Side-chain changes in a minibinder designed against a Williamsoniiplasma protein

The target is a 4-methyl-5(B-hydroxyethyl)-thiazole monophosphate biosynthesis protein, or one domain of it: MIKLAILLHDGLEETEAIATIDILRRAKITVEMVAVHDLLIKGSHQINFMAEKTLDQIQIDDYDGLIIPGGGVVEHLLTKANIIDLIKTFYQKDKVIAAICAAPQLLGKAGIVDHKKITHFPTCDNFLDHAKIDLTRPAITDGKIITGQSIGTVIPFALEIVKYFLGETAKMQLESEMVVNYS

The starting binder has 63 residues: MRRPVTPADYRKFRRNVRILRRYLRNNKGLPPQLIEGIRIMARFYEESLASGTVDEQRLRSFV

The two are predicted to dock like this:
């Protein structure tokens, strides 16, 4: 019974959050929408939606992983010690951490991606000096760290999470059902 | 809707140009769409620095 938390805050990239939730739920992975602060989330492009819980209402041990969308909000989250500590705690408890676009910088600040192969949004490289960057890949899994490059790679990013928990066969079946068609 | 480039913007935009142009110089075999995206972003920052103004809506698209 796989259960993941996705971390939501005003200023996130709506597509990165919603598409990841949608795809994971199609795979029958439980994904809880966890707000950092207020349940009403206003994304970077003015789409409003409701989270299900606030961060202070969760128990970390109930989750198998943490998912962090990107967006302009990441500059703000980089200044919040409780967010960095949350990431460290998930990592210390041997849980999956998945981050897309600007969000891999948070993993860098948490000190959990040194010598890990990751991708990220091209200009969003703060705190990643010791990671093995590969921007040619849309999504990368290295151990328990999963990274996605951008809004344009959210589908491969979500599918890397599916592959991690459910395996290659489940990923391929979901790709077929979703009619994933890359040229 | 353009606004003046702030001192913080100036530092960030110069940094971003440096990163994007270095990535283009140092990496062979990049996918064409990634190359084009990187060039578009670099030009956006370079033009904003040269004019002293920035399109706020467009800036949000580049995270």
């Amino acid at each position: 019974m796989i259960k993941l938390a996705i971390l939501l805050h005003d200023g996130l990239e709506e597509t990165e959050a919603i598409a990841t939730i949608d795809i994971l739920r199609r795979a029958k992975i439980t994904v809880e929408m966890v707000a950092v602060h207020d349940l009403l989330i206003k994304g970077s492009h003015q789409i409003n939606f409701m989270a299900e819980k606030t961060l202070d209402q969760i128990q970390i041990d109930d989750y198998d992983g943490l998912i962090i969308p990107g967006g302009g909000v990441v500059e703000h989250l980089l200044t919040k010690a409780n967010i960095i500590d949350l990431i460290k705690t998930f990592y210390q408890k041997d849980k999956v951490i998945a981050a897309i676009c600007a969000a891999p910088q948070l993993l860098g600040k948490a000190g959990i991606v040194d010598h890990k192969k990751i991708t990220h949004f091209p200009t969003c490289d703060n705190f990643l000096d010791h990671a093995k960057i590969d921007l040619t890949r849309p999504a990368i899994t290295d151990g328990k760290i999963i990274t996605g490059q951008s809004i344009g790679t959210v589908i491969p990013f979500a599918l890397e999470i599916v592959k991690y928990f459910l395996g290659e066969t489940a990923k391929m079946q979901l790709e077929s059902e979703m009619v994933v068609n890359y040229s | 809707m353009r606004r003046p480039v702030t001192p913080a913007d100036y530092r960030k935009f110069r940094r971003n140009v440096r990163i994007l142009r270095r990535y283009l110089r140092n990496n062979k075999g990049l996918p064409p769409q990634l190359i084009e995206g990187i060039r578009i972003m670099a030009r956006f920052y370079e033009e904003s620095l040269a004019s002293g103004t920035v399109d706020e809506q467009r800036l949000r698209s580049f995270v």

The site consists mostly of target loops. From binder helix 1, K12 and R15 form salt bridges with target E75 and D125, N16 and L20 rest against target T123, and Y23 meets target L135. From helix 2, L34 also reaches L135, while M41 covers target F121 and P122. All structures and outcomes here are computed, not measured. Each trial modifies the current lead, initially the starting binder, and is compared with it.

In trial 1, Y23→W is predicted to be advantageous and gives a new lead. The tyrosine lies against target L135 and hydrogen-bonds to its backbone. Tryptophan bonds to the backbone of target P122 instead and spans both I133 and L135, suggesting that the larger ring covers this hydrophobic patch better.

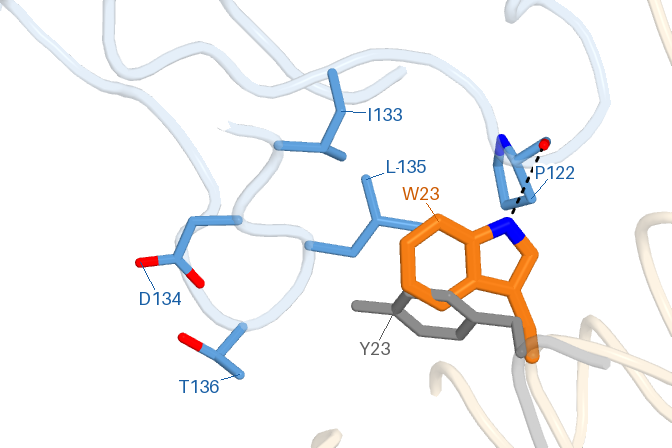
Y23→W beside target P122, I133 and L135, with the old side chain gray, the new one orange and target residues blue. Throughout, dashed lines are the polar contacts of just the one model drawn; the text goes by what most predictions agree on, which may be fewer bonds.

Trial 2, L30→N, is predicted to be strongly damaging. This binder loop position shifts from target L135 to T136, binder L34 leaves L135, and W23 loses both I133 and its hydrogen bond. A polar amide probably cannot replace leucine in this nonpolar cluster.

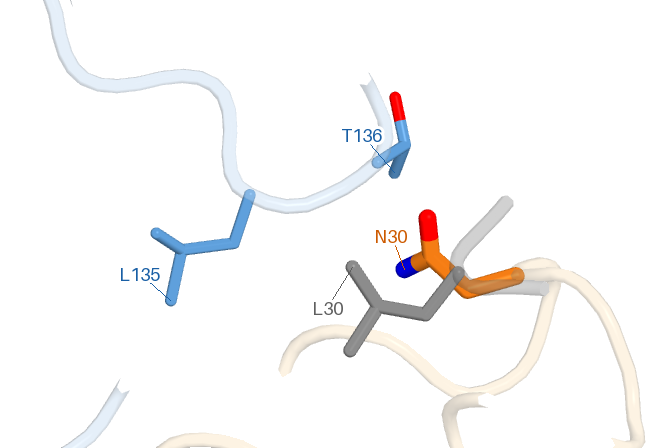
L30→N with target L135 and T136.

K28→E, in trial 3, is predicted to be severely damaging. The lysine only grazes target T136, and glutamate makes no lasting contact. Binder W23 and L30 also lose interactions, but the contacts do not explain why this charge reversal disturbs them.

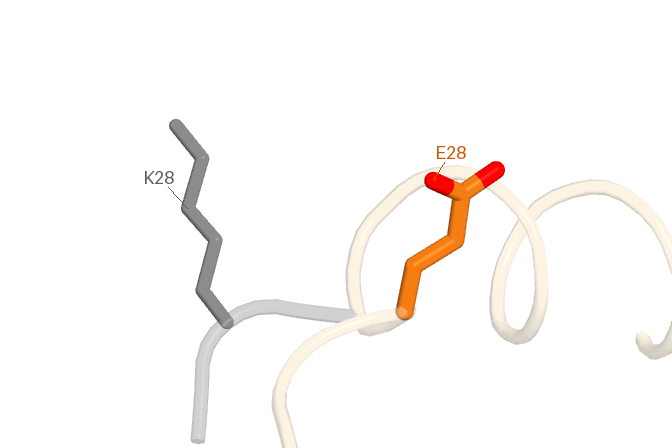
K28→E, with the old binder laid onto the new pose and no target residue near enough to draw.

For trial 4, L30→Y is predicted to be damaging. Tyrosine gives up the leucine's contact with target L135, binder L34 loses it too, and W23 parts from target I133 and the P122 backbone. As with asparagine, the cluster loosens, so it may depend on leucine's shape as well as its hydrophobicity.

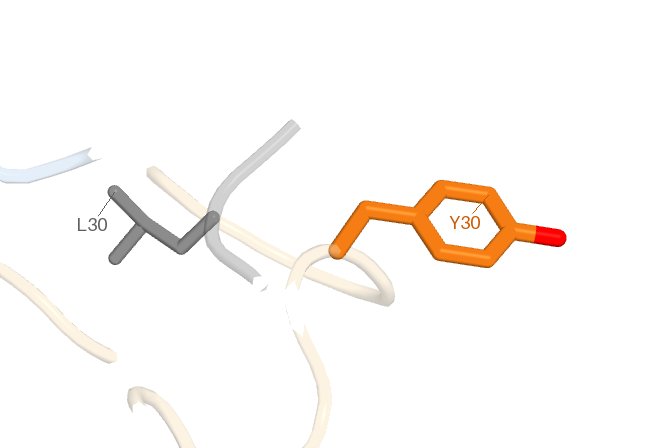
L30→Y, with the old binder laid onto the new pose and no target residue within drawing range.

The change in trial 5, M41→R, is predicted to be highly damaging. Methionine sits against target F121 and P122, whereas the arginine variant cannot be placed reliably on the target. Burying a charge against these nonpolar rings is a likely cause.

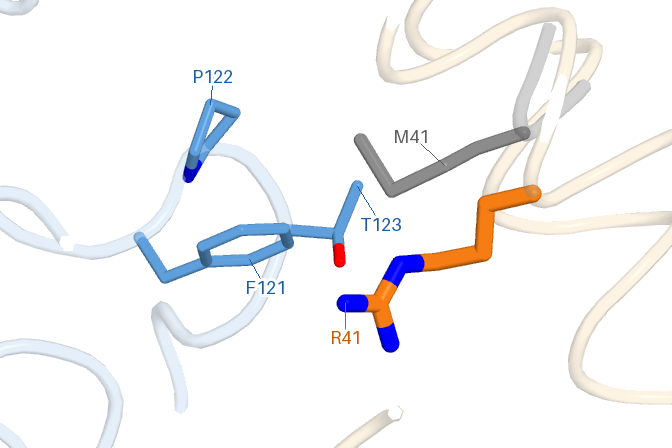
M41→R with target F121, P122 and T123.

Trial 6 combines R15→W/I19→Y/L30→F/F62→W and is predicted to be strongly damaging. No dependable binding pose emerges. The set removes the arginine that engages target T123, D125 and N126, and puts larger aromatics at all four positions. Lost polar bonds and crowding are both plausible, but neither is isolated.

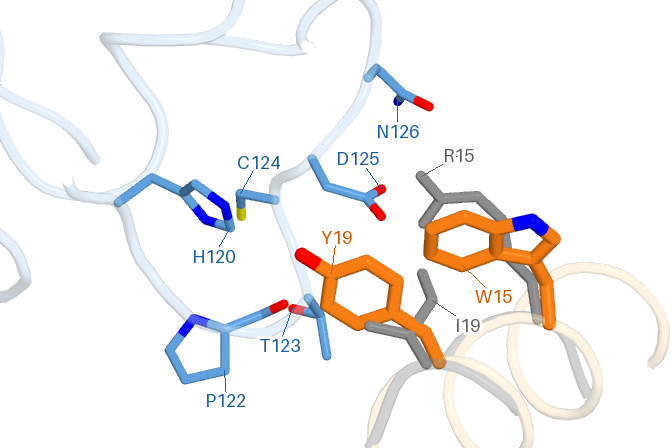
R15→W and I19→Y near target P122, T123, D125 and N126, with the variant laid onto the earlier design's pose.

In trial 7, F62→H is predicted to be tolerated, with no appreciable gain, so the lead stands. Phenylalanine only brushes target F121, and histidine does not hold on to it. Binder M41 and V63 lose contact with target P122 and G71, respectively, at little apparent cost.

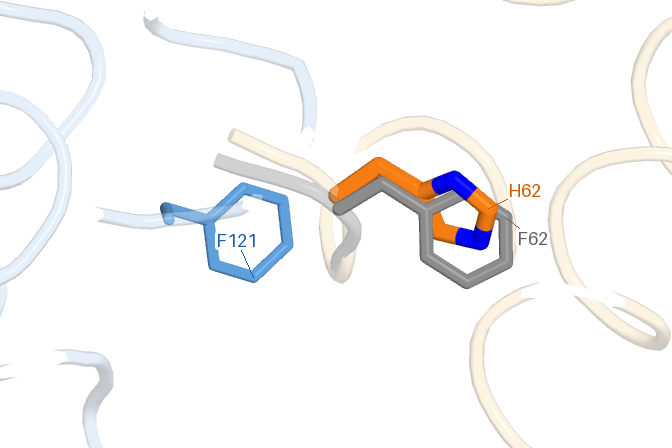
F62→H with target F121.

S61→H, in trial 8, is predicted to be tolerated and is not carried forward. Serine in binder helix 3 stays clear of the target, and histidine just reaches target H45, probably too lightly to matter.

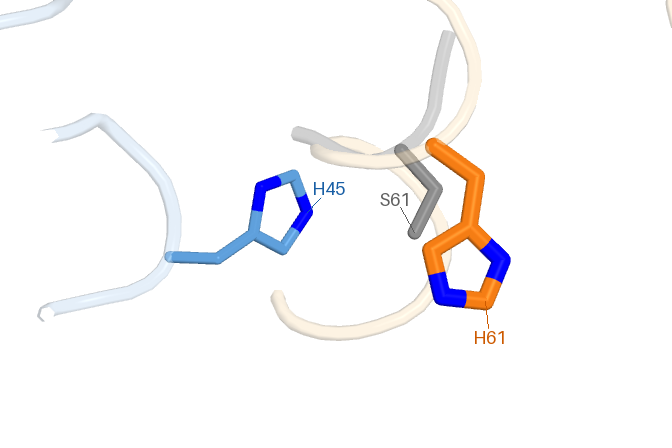
S61→H with target H45.

Trial 9, W23→A/L30→G/I38→W/R60→L, is predicted to be severely damaging. Positions 23 and 30 no longer engage the target, and position 60 loses a faint contact with target H45. The new W38 keeps target P122 and adds L135, but this does not rescue the set. Stripping two large hydrophobic side chains is a likely contributor.

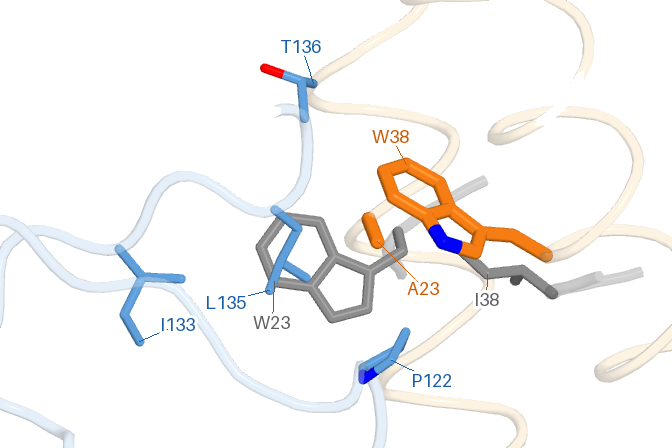
I38→W and W23→A with target P122, I133, L135 and T136.

In trial 10, N27→P/P31→Q/I38→M/F62→H is predicted to be advantageous, and all four changes enter the current lead. Methionine keeps the isoleucine's contact with target P122, which binder L34 now joins and M41 leaves. Q31 skims target T136, while P27 and H62 make no persistent contact. W23 loses its hydrogen bond, so that bond appears dispensable. Repacking around P122 or a reshaped binder loop may explain the gain, but no single change can be credited.

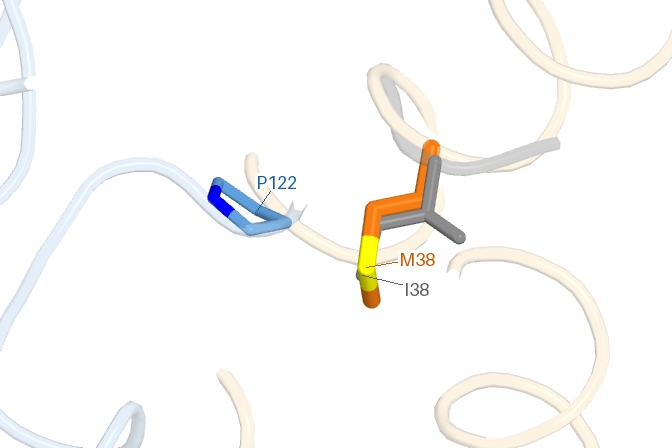
I38→M with target P122.

The set in trial 11, K12→P/N16→R/L34→I/V63→S, is predicted to be highly damaging. Position 12 loses a slight contact with target E75, and proline may distort helix 1. R16 stays against target T123, but I34 leaves target P122. Serine only grazes the target C101, F121 and C124 surface that valine fits against. The individual costs cannot be separated.

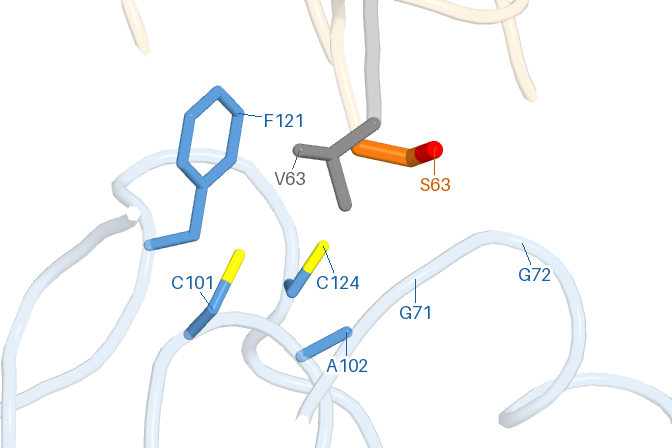
V63→S with target G71, G72, C101, F121 and C124.

W23→F, in trial 12, is predicted to be damaging. Phenylalanine retains target L135 but trades I133 for P122. Like the original tyrosine, it misses I133, which supports the inference that tryptophan's reach is what matters.

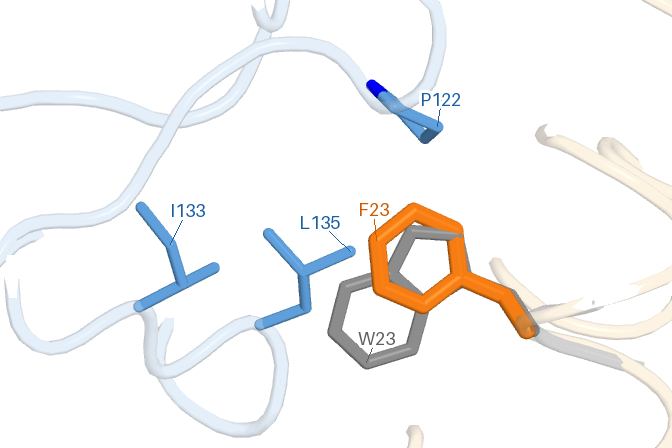
W23→F with target P122, I133 and L135.

Trial 13 introduces R15→M/L34→I/R60→V/S61→G and is predicted to be strongly damaging. Methionine forfeits the salt bridge to target D125 and the hydrogen bonds to N126 and the T123 backbone. I34 again leaves target P122, while positions 60 and 61 stay in marginal contact near target H45. The lost polar network probably contributes, though it is not tested alone.

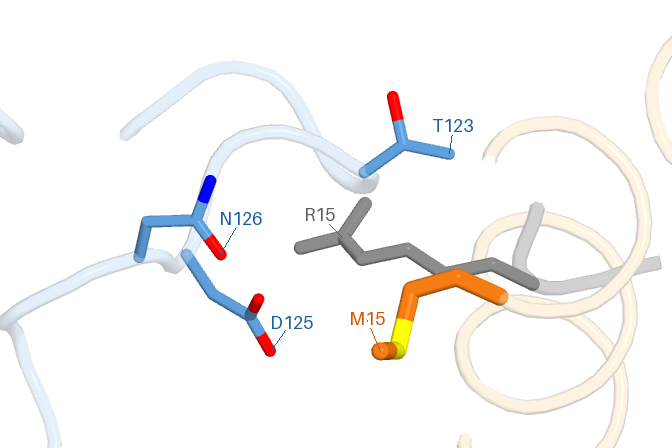
R15→M with target T123, D125 and N126.

In trial 14, N16→R is predicted to be tolerated, leaving the lead as it is. Arginine keeps the contact with target T123 and adds a salt bridge to target E75, but binder R15 loses its bond to the T123 backbone. These effects may cancel. This change alone therefore does not account for trial 11.

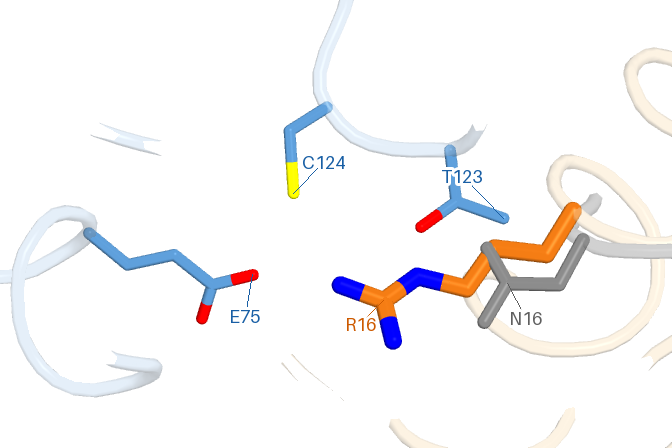
N16→R with target E75, T123 and C124.

G29→V/L30→I/Q31→K/L34→A, in trial 15, is predicted to be severely damaging. The modelled pose becomes uncertain. In the lead, L30 lies against target L135 and T136, L34 meets target P122, and G29 and Q31 skirt T136. Altering both leucines may undo this packing, and replacing glycine may strain the loop.

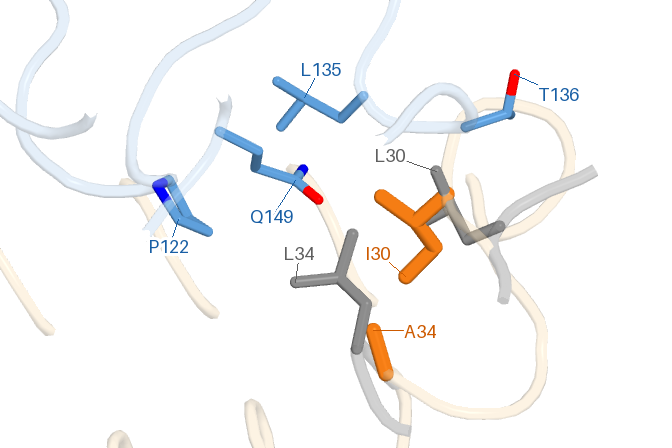
L30→I and L34→A with target P122, L135, T136 and Q149.

Trial 16, M38→A, is predicted to be damaging. Isoleucine, tryptophan and methionine all reach target P122 from this position, whereas alanine does not. Its methyl group is presumably too short to cover the proline ring.

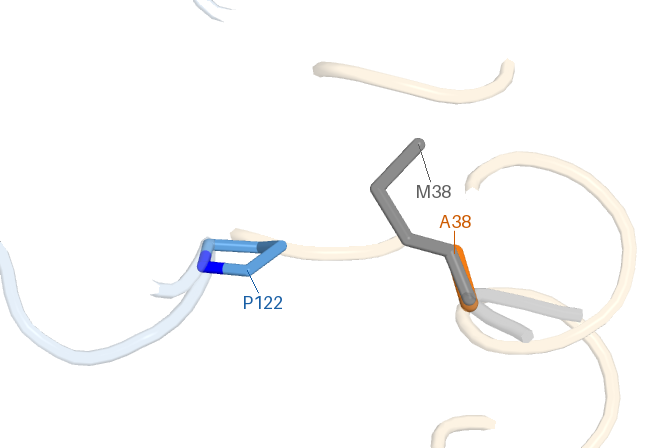
M38→A with target P122.

In trial 17, L34→I is predicted to be damaging. Isoleucine leaves target P122 and merely brushes target Q149. New hydrogen bonds, from binder Q31 to the target T136 backbone and from the binder R60 backbone to target H45, do not compensate. Branching next to the backbone probably keeps the side chain from reaching P122, and this change may explain part of trials 11 and 13.

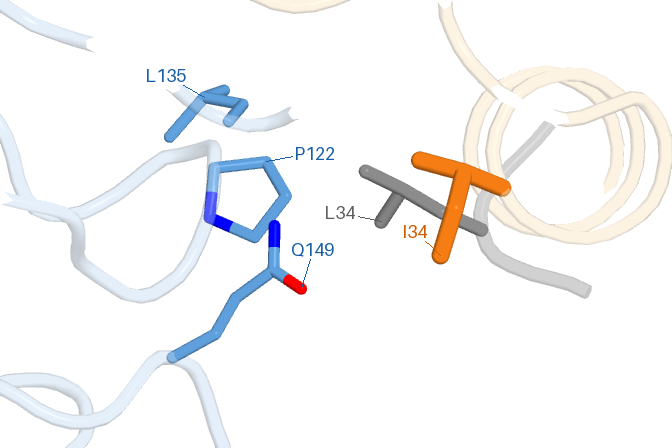
L34→I with target P122, L135 and Q149.

The best design comes from trial 10 and carries Y23→W/N27→P/P31→Q/I38→M/F62→H. It has a confidently modelled interface and is predicted to be far better than the starting binder: MRRPVTPADYRKFRRNVRILRRWLRNPKGLQPQLIEGMRIMARFYEESLASGTVDEQRLRSHV

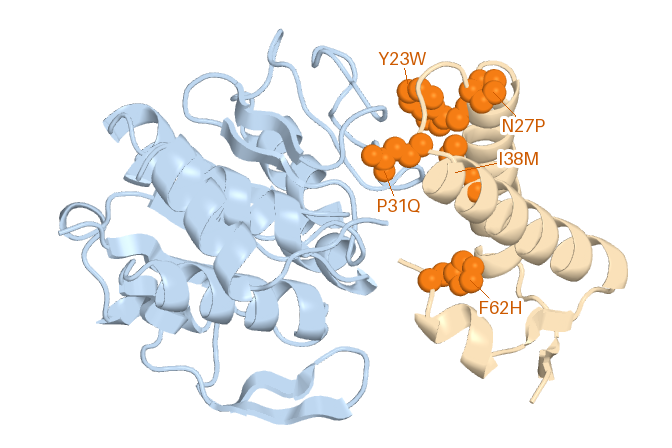
The final complex, with the target pale blue, the binder pale orange and side chains that differ from the start as orange spheres.

The predictions favor a closely fitted hydrophobic surface over target F121, P122, I133 and L135. On the binder, this means tryptophan at 23 for I133 and L135, leucine at 30 for L135 and T136, leucine at 34 and a long nonpolar side chain such as methionine at 38 for P122, and methionine at 41 for F121. Binder N16, I19 and L20 surround target T123. R15 supplies a positive charge for target D125, and V63 fits against target C101, F121 and C124, although both are changed only in combinations. Positions 16, 61 and 62 accept the single changes tried.

The predictions disfavor a smaller ring at 23, asparagine or tyrosine at 30, isoleucine at 34, alanine at 38, arginine at 41 and glutamate at 28. Extra hydrogen bonds or salt bridges bring no predicted benefit here when they come at the expense of existing contacts.